This is a nanobody design run against a helix-turn-helix transcriptional regulator from Alphaproteobacteria; the sequence used may be a single domain of the protein.

Target: MDEIRAVEILAALGNEKRLQIFRLLVQAGHGGLNIGEIQLQLVIPPSTLAHHISALVKGGLVSQDKIGREIICKAKYETLENVFTFMMDQCCAGVLPLERLNA
Starting nanobody: QVQLVETGGGLVQAGGSLRLSCAASGNIGSEVSTGWFRQAPGKQRELVAAINHSEMWVYADSVKGRFTISRDNTKGSVYLQMNSLKPEDTAVYYCAAQATNTRWYDQPYWGRGTQVTVSS

Structure prediction before any mutation:
Amino acid sequence: MDEIRAVEILAALGNEKRLQIFRLLVQAGHGGLNIGEIQLQLVIPPSTLAHHISALVKGGLVSQDKIGREIICKAKYETLENVFTFMMDQCCAGVLPLERLNA
Amino acid sequence: QVQLVETGGGLVQAGGSLRLSCAASGNIGSEVSTGWFRQAPGKQRELVAAINHSEMWVYADSVKGRFTISRDNTKGSVYLQMNSLKPEDTAVYYCAAQATNTRWYDQPYWGRGTQVTVSS
């Protein structure tokens, strides 16, 4: 994971509707939701939802599986975990508490 | 055990009108979103219209200006007024309803559907 990719992923979530979609898919769990179920929960126009889902897929935050006649959306929260792991890498290592403990 | 019952389907000439009704057999919750979906043979089920507890609403582009979704707050019934019907509107119409203010996801309730047929 590099910084540019982390920014792209965070930007994909940096929208009220996309965050709501992602959180809803997390709540749904491994089974995911079809487009209609998301539309019903959020009362969101189809074209607007399609746009936001496309952005989440590009960001690696949502996967879409075709099962029969339906497209099932699932959260890939591992992508978000990887971003947080990247952000927290070397936590406290670059700022030693020596000023507060050795002083 | 909540059941949704759709009524108002039938056969109508192009340019005609129908009014669909969706009634629940029990209490779904305090904040409920209700939607009308339709499925024509060989096509995916698609949203037609939805309305939430605050009476915010959405429509599919294909039905804007022709269809109106509404809620009877006294009875809790949800209606779809369909005007200027076209042969392309021919489908089975399903009502779906879901509680939206819960901490965890509850599956929506679905009706069994009502046939709408628009002849040219």

Every structure and every binding effect described here is computed; none of these nanobodies has been made or tested.

The first candidate is T100R, in CDR3 of the nanobody (residues are counted sequentially along each chain), and it is expected to be a weaker binder than the starting design. The mutation replaces a small, neutral, polar side chain with a long, positively charged one. Neither the parent nor the candidate is placed reliably on the target, so no contact can be blamed for the drop. The starting design remains the parent.

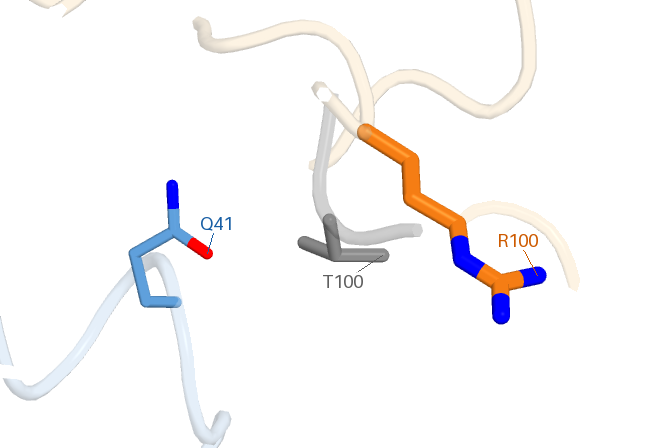
Close-up of T100R with target residue Gln41 drawn; the old side chain is gray, the new one orange and the target blue. These views use one predicted model apiece and draw its polar contacts as dashes; the text counts only contacts that most of the models share.

The next candidate carries V58Y, in CDR2. Predicted affinity decreases, and the parent is kept. A compact, nonpolar side chain gives way to a large aromatic one with a hydroxyl group. The extra bulk may be hard to accommodate, but the placement of both molecules is too uncertain to show what it would press against.

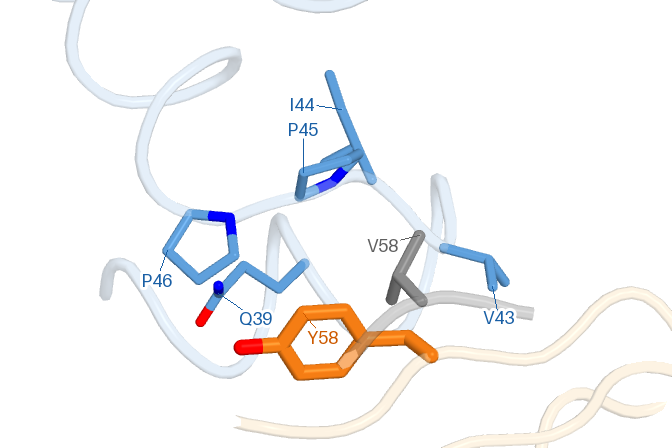
Close-up of V58Y with target residues Gln39, Val43, Ile44, Pro45 and Pro46 drawn.

With Y105W, the mutation returns to CDR3, and it is computed to be unfavorable. Both side chains are aromatic, but tryptophan is larger and lacks tyrosine's hydroxyl. Losing that polar group is one possible reason for the weaker prediction, though without a dependable model of either complex it stays a guess. The parent does not change.

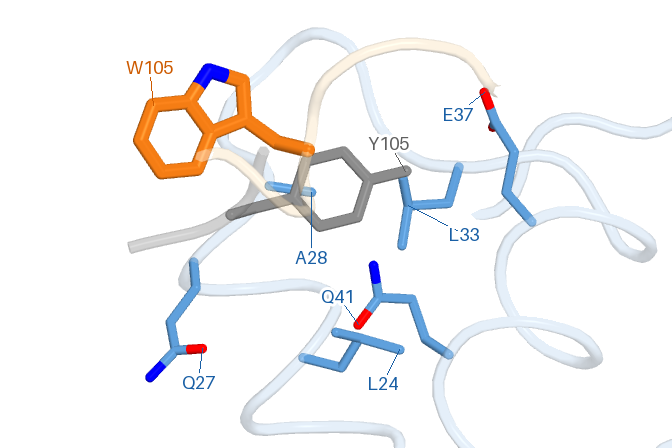
Close-up of Y105W with target residues Leu24, Gln27, Ala28, Leu33, Glu37 and Gln41 drawn.

T100P goes back to position 100 and puts a rigid, nonpolar ring where threonine was. Computed binding goes down, so the parent keeps Thr100. Proline cannot offer the hydroxyl that threonine has, but whether that hydroxyl matters to the target cannot be read from models this uncertain.

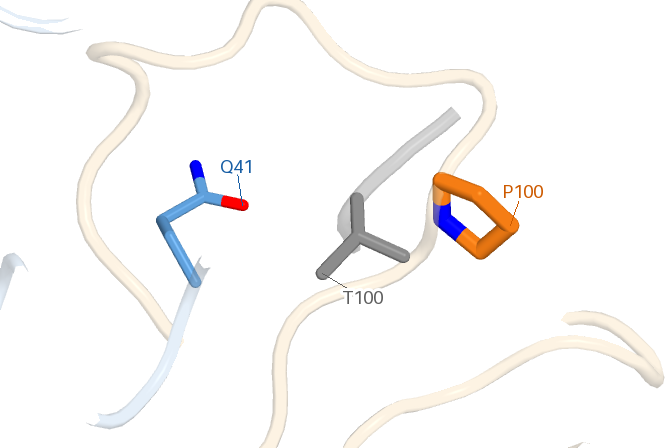
Close-up of T100P with target residue Gln41 drawn.

T100A trims the same side chain to a single methyl group, and this candidate, too, is expected to be a weaker binder. Charged, rigid and minimal replacements for Thr100 have now each been modelled in this parent, and all three score below threonine in predicted affinity. The contacts are still unresolved, so the reason stays open, and the parent carries on unchanged.

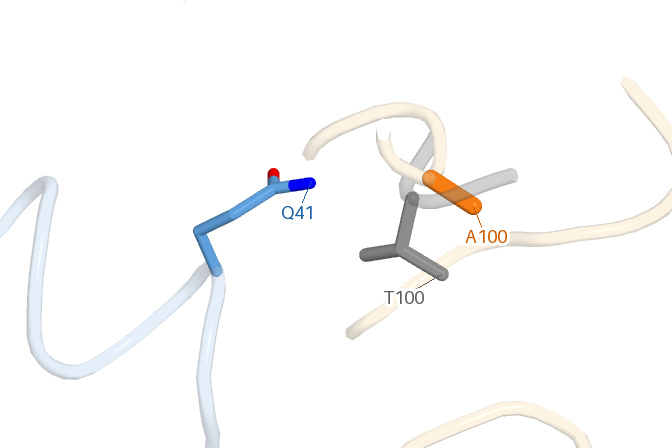
Close-up of T100A with target residue Gln41 drawn.

V58H places a polar, aromatic ring at position 58 of CDR2. It is computed to be unfavorable, as V58Y is. Both replacements are larger and more polar than valine, which may be what they have in common, although neither interface is modelled with enough certainty to test the idea. Val58 stays in the parent.

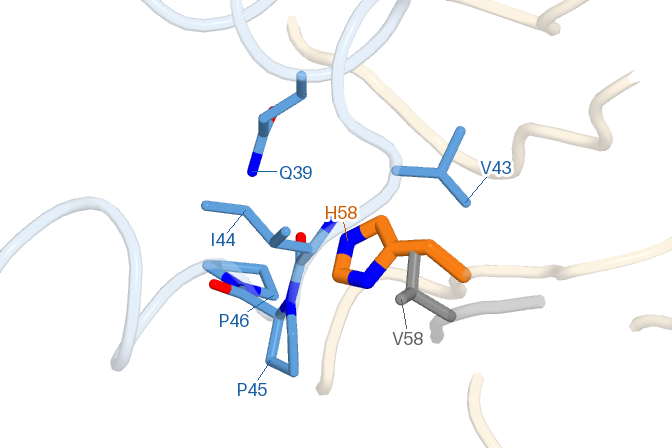
Close-up of V58H with target residues Gln39, Val43, Ile44, Pro45 and Pro46 drawn.

In W104R, a large aromatic side chain in CDR3 becomes a long, positively charged one. Predicted affinity increases, and this candidate becomes the new parent. Its complex can now be modelled with some confidence, yet Arg104 itself holds no lasting contact with the target. The gain therefore has no visible source in direct contacts at this position, and the models do not say where it comes from.

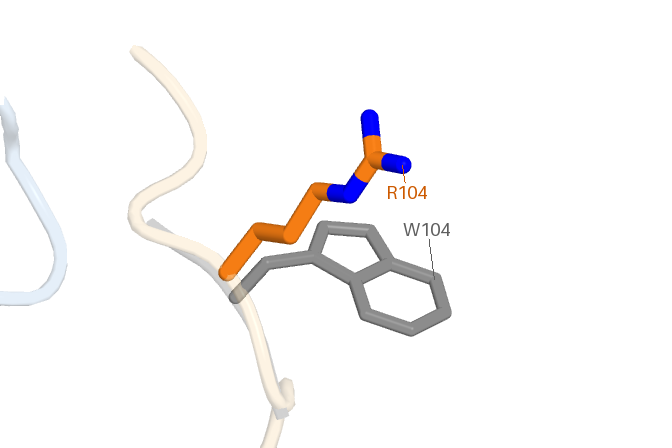
Close-up of W104R, with no target residue close enough to be drawn.

A99G removes the only side-chain carbon of a CDR3 residue, and computed binding goes down sharply. In the parent, Ala99 merely grazes the target's Gln41; with glycine, the complex no longer settles into a trustworthy arrangement. So little contact is at stake that it cannot account for so large a loss. The parent keeps Ala99.

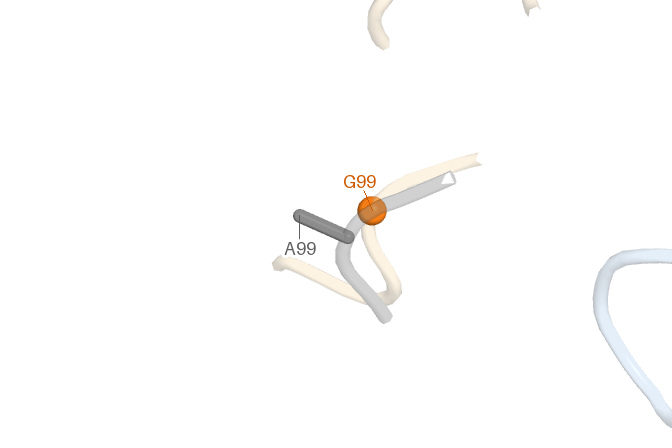
Close-up of A99G, with no target residue close enough to be drawn.

Q98R, one residue earlier in CDR3, is expected to be a weaker binder. Gln98 in the parent rests against the target's Leu40 and hydrogen-bonds to its Gln41. Arg98 keeps the hydrogen bond but gives up the contact with Leu40, perhaps because a charged side chain is a poor partner for a greasy one. Gln98 is retained.

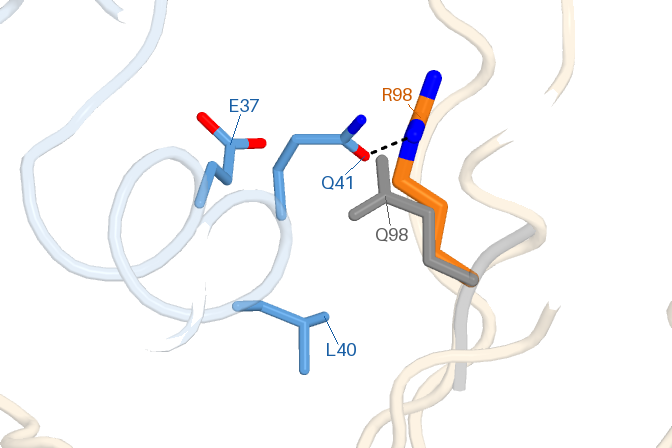
Close-up of Q98R with target residues Glu37, Leu40 and Gln41 drawn.

V58A shortens the CDR2 side chain to a methyl group. It is computed to be favorable and becomes the parent. Ala58 touches the same three target residues as Val58 did: Val43, Ile44 and Pro45. Around it, the nanobody's Leu47 now meets Pro46, Asp61 hydrogen-bonds to Ser47, and Pro108 lies against Glu37, while Tyr105 loses its contacts with Leu24 and Ala28. A likely reading is that the smaller residue lets the surrounding surfaces fit better.

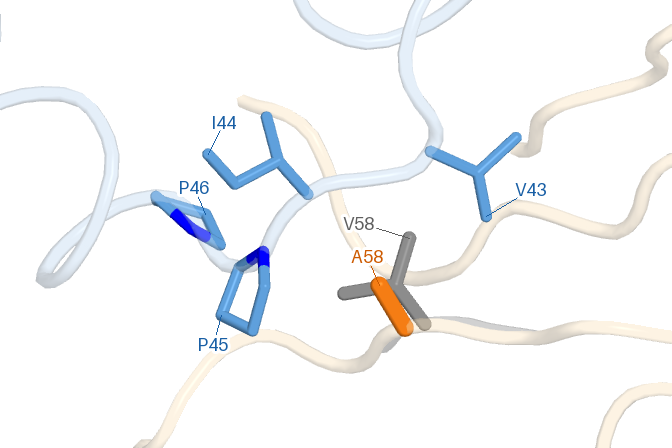
Close-up of V58A with target residues Val43, Ile44, Pro45 and Pro46 drawn.

Q98S puts a short, polar side chain at position 98, and predicted affinity increases; serine enters the parent. Gln98 was hydrogen-bonded to and resting on the target's Gln41. Ser98 drops both interactions and sits against Leu40 instead. The contact list alone would not foretell an improvement, though a smaller residue may simply fit more easily beside Leu40.

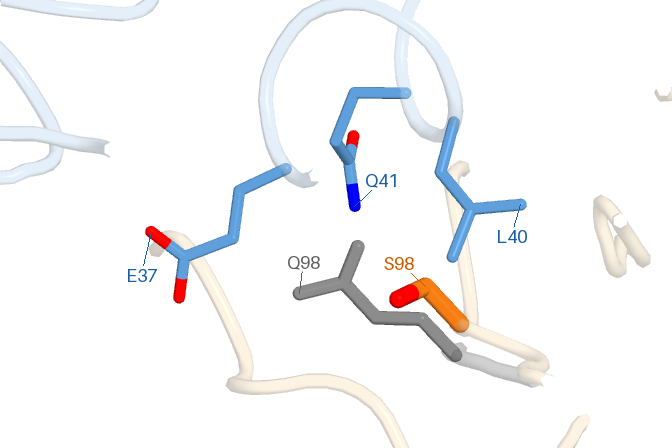
Close-up of Q98S with target residues Glu37, Leu40 and Gln41 drawn.

A58I makes the CDR2 residue large and nonpolar, and the result is expected to be a weaker binder. Ile58 keeps all three of alanine's contacts and adds Gln39. Elsewhere Phe37 reaches Leu40, Gln44 reaches Glu70, and Ser98 gains a hydrogen bond to Gln41. Against that, Leu47 leaves Pro46, Ser98 leaves Leu40, and Tyr105 loses its hydrogen bond to Glu37. The added bulk probably costs more around it than it earns locally. Ala58 stays.

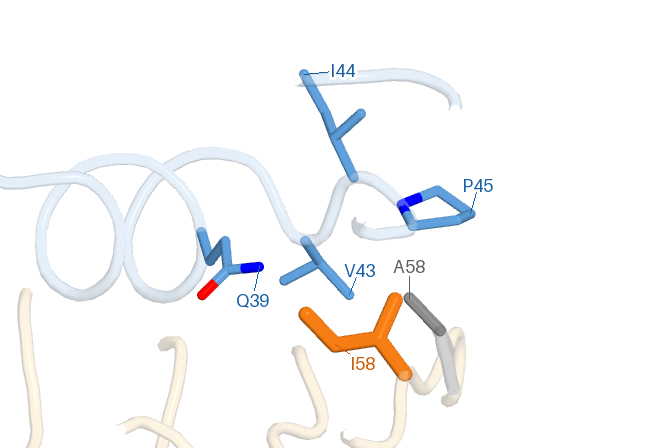
Close-up of A58I with target residues Gln39, Val43, Ile44 and Pro45 drawn.

A58V restores the original valine, now alongside Ser98, and is computed to be strongly unfavorable. Val58 still covers Val43, Ile44 and Pro45, so the local contacts look intact. What disappears is Tyr105's hold on the target's Glu37, both the hydrogen bond and the packing. As with isoleucine, the extra size may disturb the fit beyond its own position. The parent is unchanged.

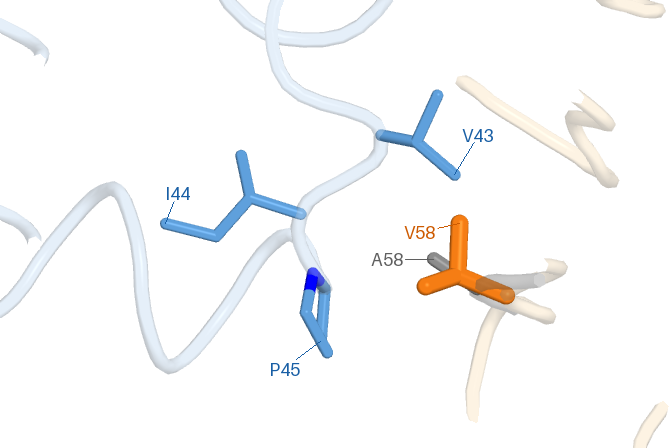
Close-up of A58V with target residues Val43, Ile44 and Pro45 drawn.

W57H, next door in CDR2, exchanges a large aromatic side chain for a smaller, more polar ring. Computed binding goes up, and the mutation joins the parent. Both residues make only glancing contact with the target's Val43, so little changes at the site itself. The one recorded gain is elsewhere, a hydrogen bond from the nanobody's Ser98 to Gln41. It may contribute, but how position 57 would bring it about is unclear.

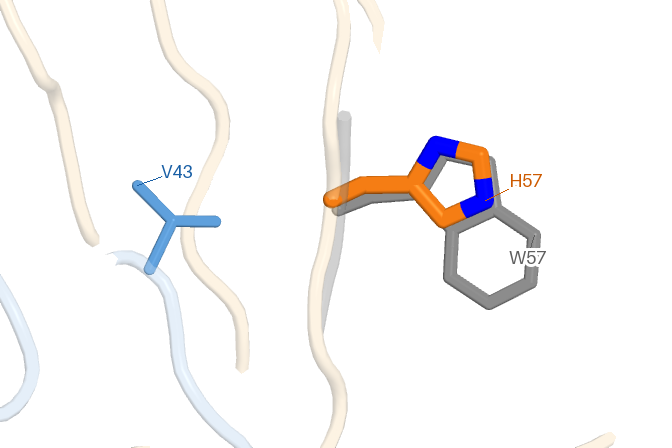
Close-up of W57H with target residue Val43 drawn.

S33R, in CDR1, replaces a small polar residue with a long, charged one, and predicted affinity decreases. Ser33's side chain hydrogen-bonds to the backbone of the target's Leu40 and rests on that residue. Arg33 spreads over Leu40, Gln41 and Val43 and hydrogen-bonds to the backbone of Gln41 instead. Meanwhile Asn52 loses Val43, Ser98 loses Leu40, and Ala99's backbone loses its hydrogen bond to Gln41. The larger side chain seems to gain its contacts at its neighbors' expense. Ser33 stays in the parent.

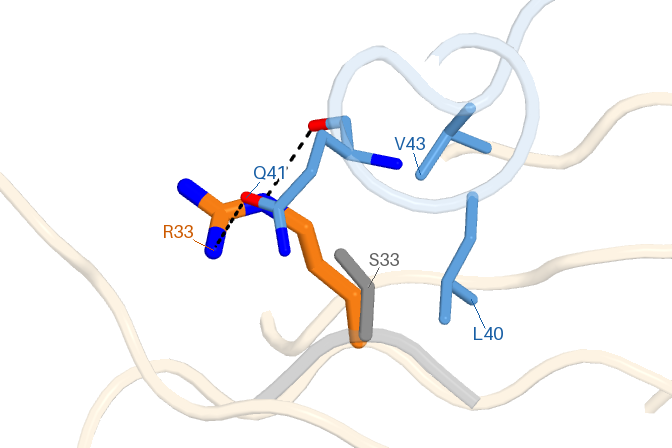
Close-up of S33R with target residues Leu40, Gln41 and Val43 drawn.

A58N tests a polar side chain at position 58, and computed binding falls steeply. Asn58 hydrogen-bonds to the backbone of the target's Ile44 and still touches Val43 and Ile44, but Pro45 is lost. So are Leu47's contact with Pro46 and both of Tyr105's interactions with Glu37. One new hydrogen bond evidently does not compensate in the prediction, perhaps because a polar group is poorly suited to this nonpolar patch. The parent keeps Ala58.

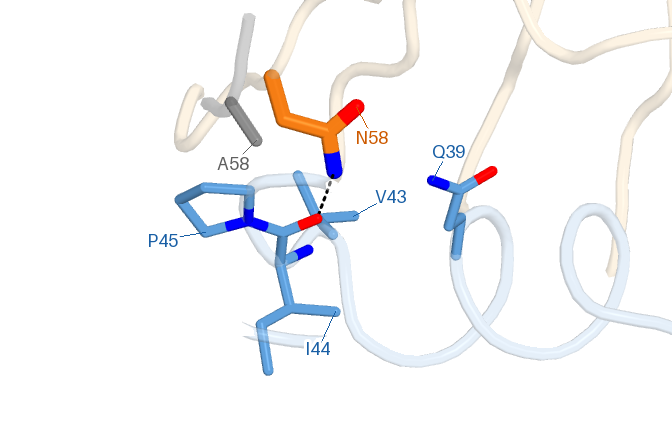
Close-up of A58N with target residues Gln39, Val43, Ile44 and Pro45 drawn.

T100I turns the CDR3 threonine into a larger, fully nonpolar residue. Its predicted affinity is essentially level with the parent's, and the parent is left as it was. Thr100 and Ile100 both lie against the target's Gln41, which fits the small effect. Ser98's hydrogen bond to Gln41 goes missing, with no clear penalty in the prediction.

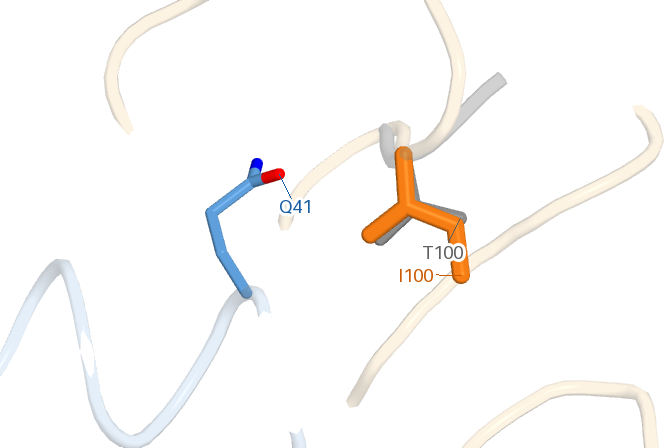
Close-up of T100I with target residue Gln41 drawn.

A96V enlarges a small nonpolar residue at the start of CDR3, and it is expected to be a much weaker binder. Ala96 only brushes the target's Leu40, whereas Val96 makes firm contact with it. In exchange, the nanobody's Pro108 loses both Glu37 and Leu40. The added size probably crowds the place where Pro108 had been sitting. Ala96 remains.

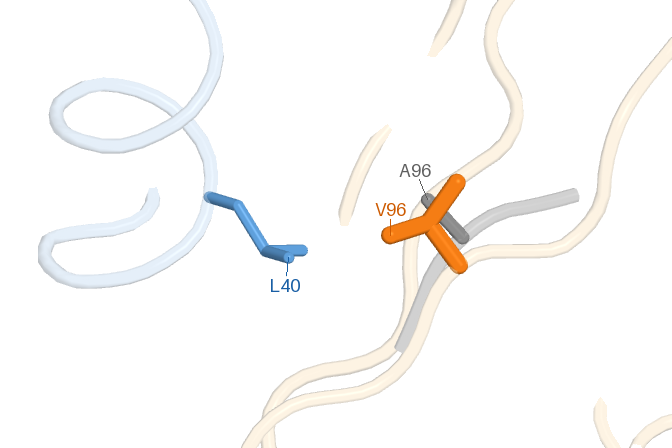
Close-up of A96V with target residue Leu40 drawn.

The best design overall is therefore the parent that emerges from W57H. It carries W104R, V58A, Q98S and W57H, is computed to bind far better than the starting nanobody, and has a confidently modelled interface.

Final nanobody: QVQLVETGGGLVQAGGSLRLSCAASGNIGSEVSTGWFRQAPGKQRELVAAINHSEMHAYADSVKGRFTISRDNTKGSVYLQMNSLKPEDTAVYYCAASATNTRRYDQPYWGRGTQVTVSS

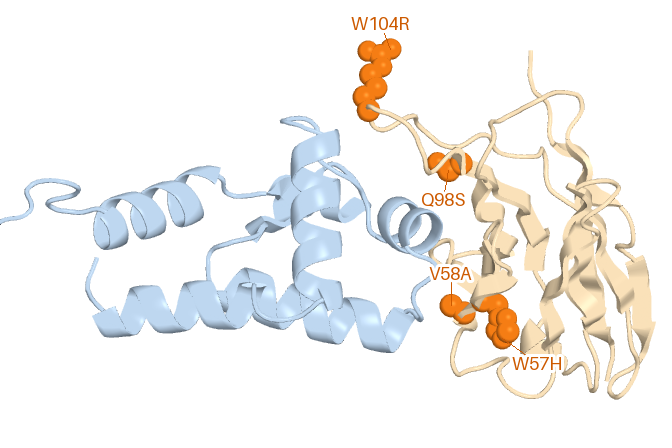
The whole final complex, with the target in pale blue, the nanobody in pale orange, and the side chains that differ from the start shown as orange spheres.

What the predictions favor on this target is a close fit of small residues around a few well-placed larger ones. At position 58, facing Val43, Ile44 and Pro45, they favor alanine: larger nonpolar residues and polar asparagine all score lower, even when they add contacts. Beside Leu40 and Gln41, they favor short residues, with serine at 33 and 98 and alanine at 96; arginine is unfavorable at both 33 and 98. Ala99 is best left alone, since glycine is predicted to cost a great deal.

Tyr105 combines an aromatic ring with a hydrogen bond to Glu37, and that bond is missing from all three weaker variants of Ala58. Keeping the tyrosine looks sensible, although its only direct replacement, tryptophan, was modelled without a reliable pose. Pro108 against Glu37 and Leu40, Leu47 against Gln39 and Pro46, and Asp61 hydrogen-bonded to Ser47 complete the modelled contact surface, but none of these three was itself varied.

Position 100 is less clear: threonine outscores arginine, proline and alanine in the earliest parent, while isoleucine matches it later. Arg104 and His57 are favored over tryptophan for reasons the contacts do not reveal. The pattern most worth avoiding is added bulk or charge that wins a local contact while costing neighboring residues theirs.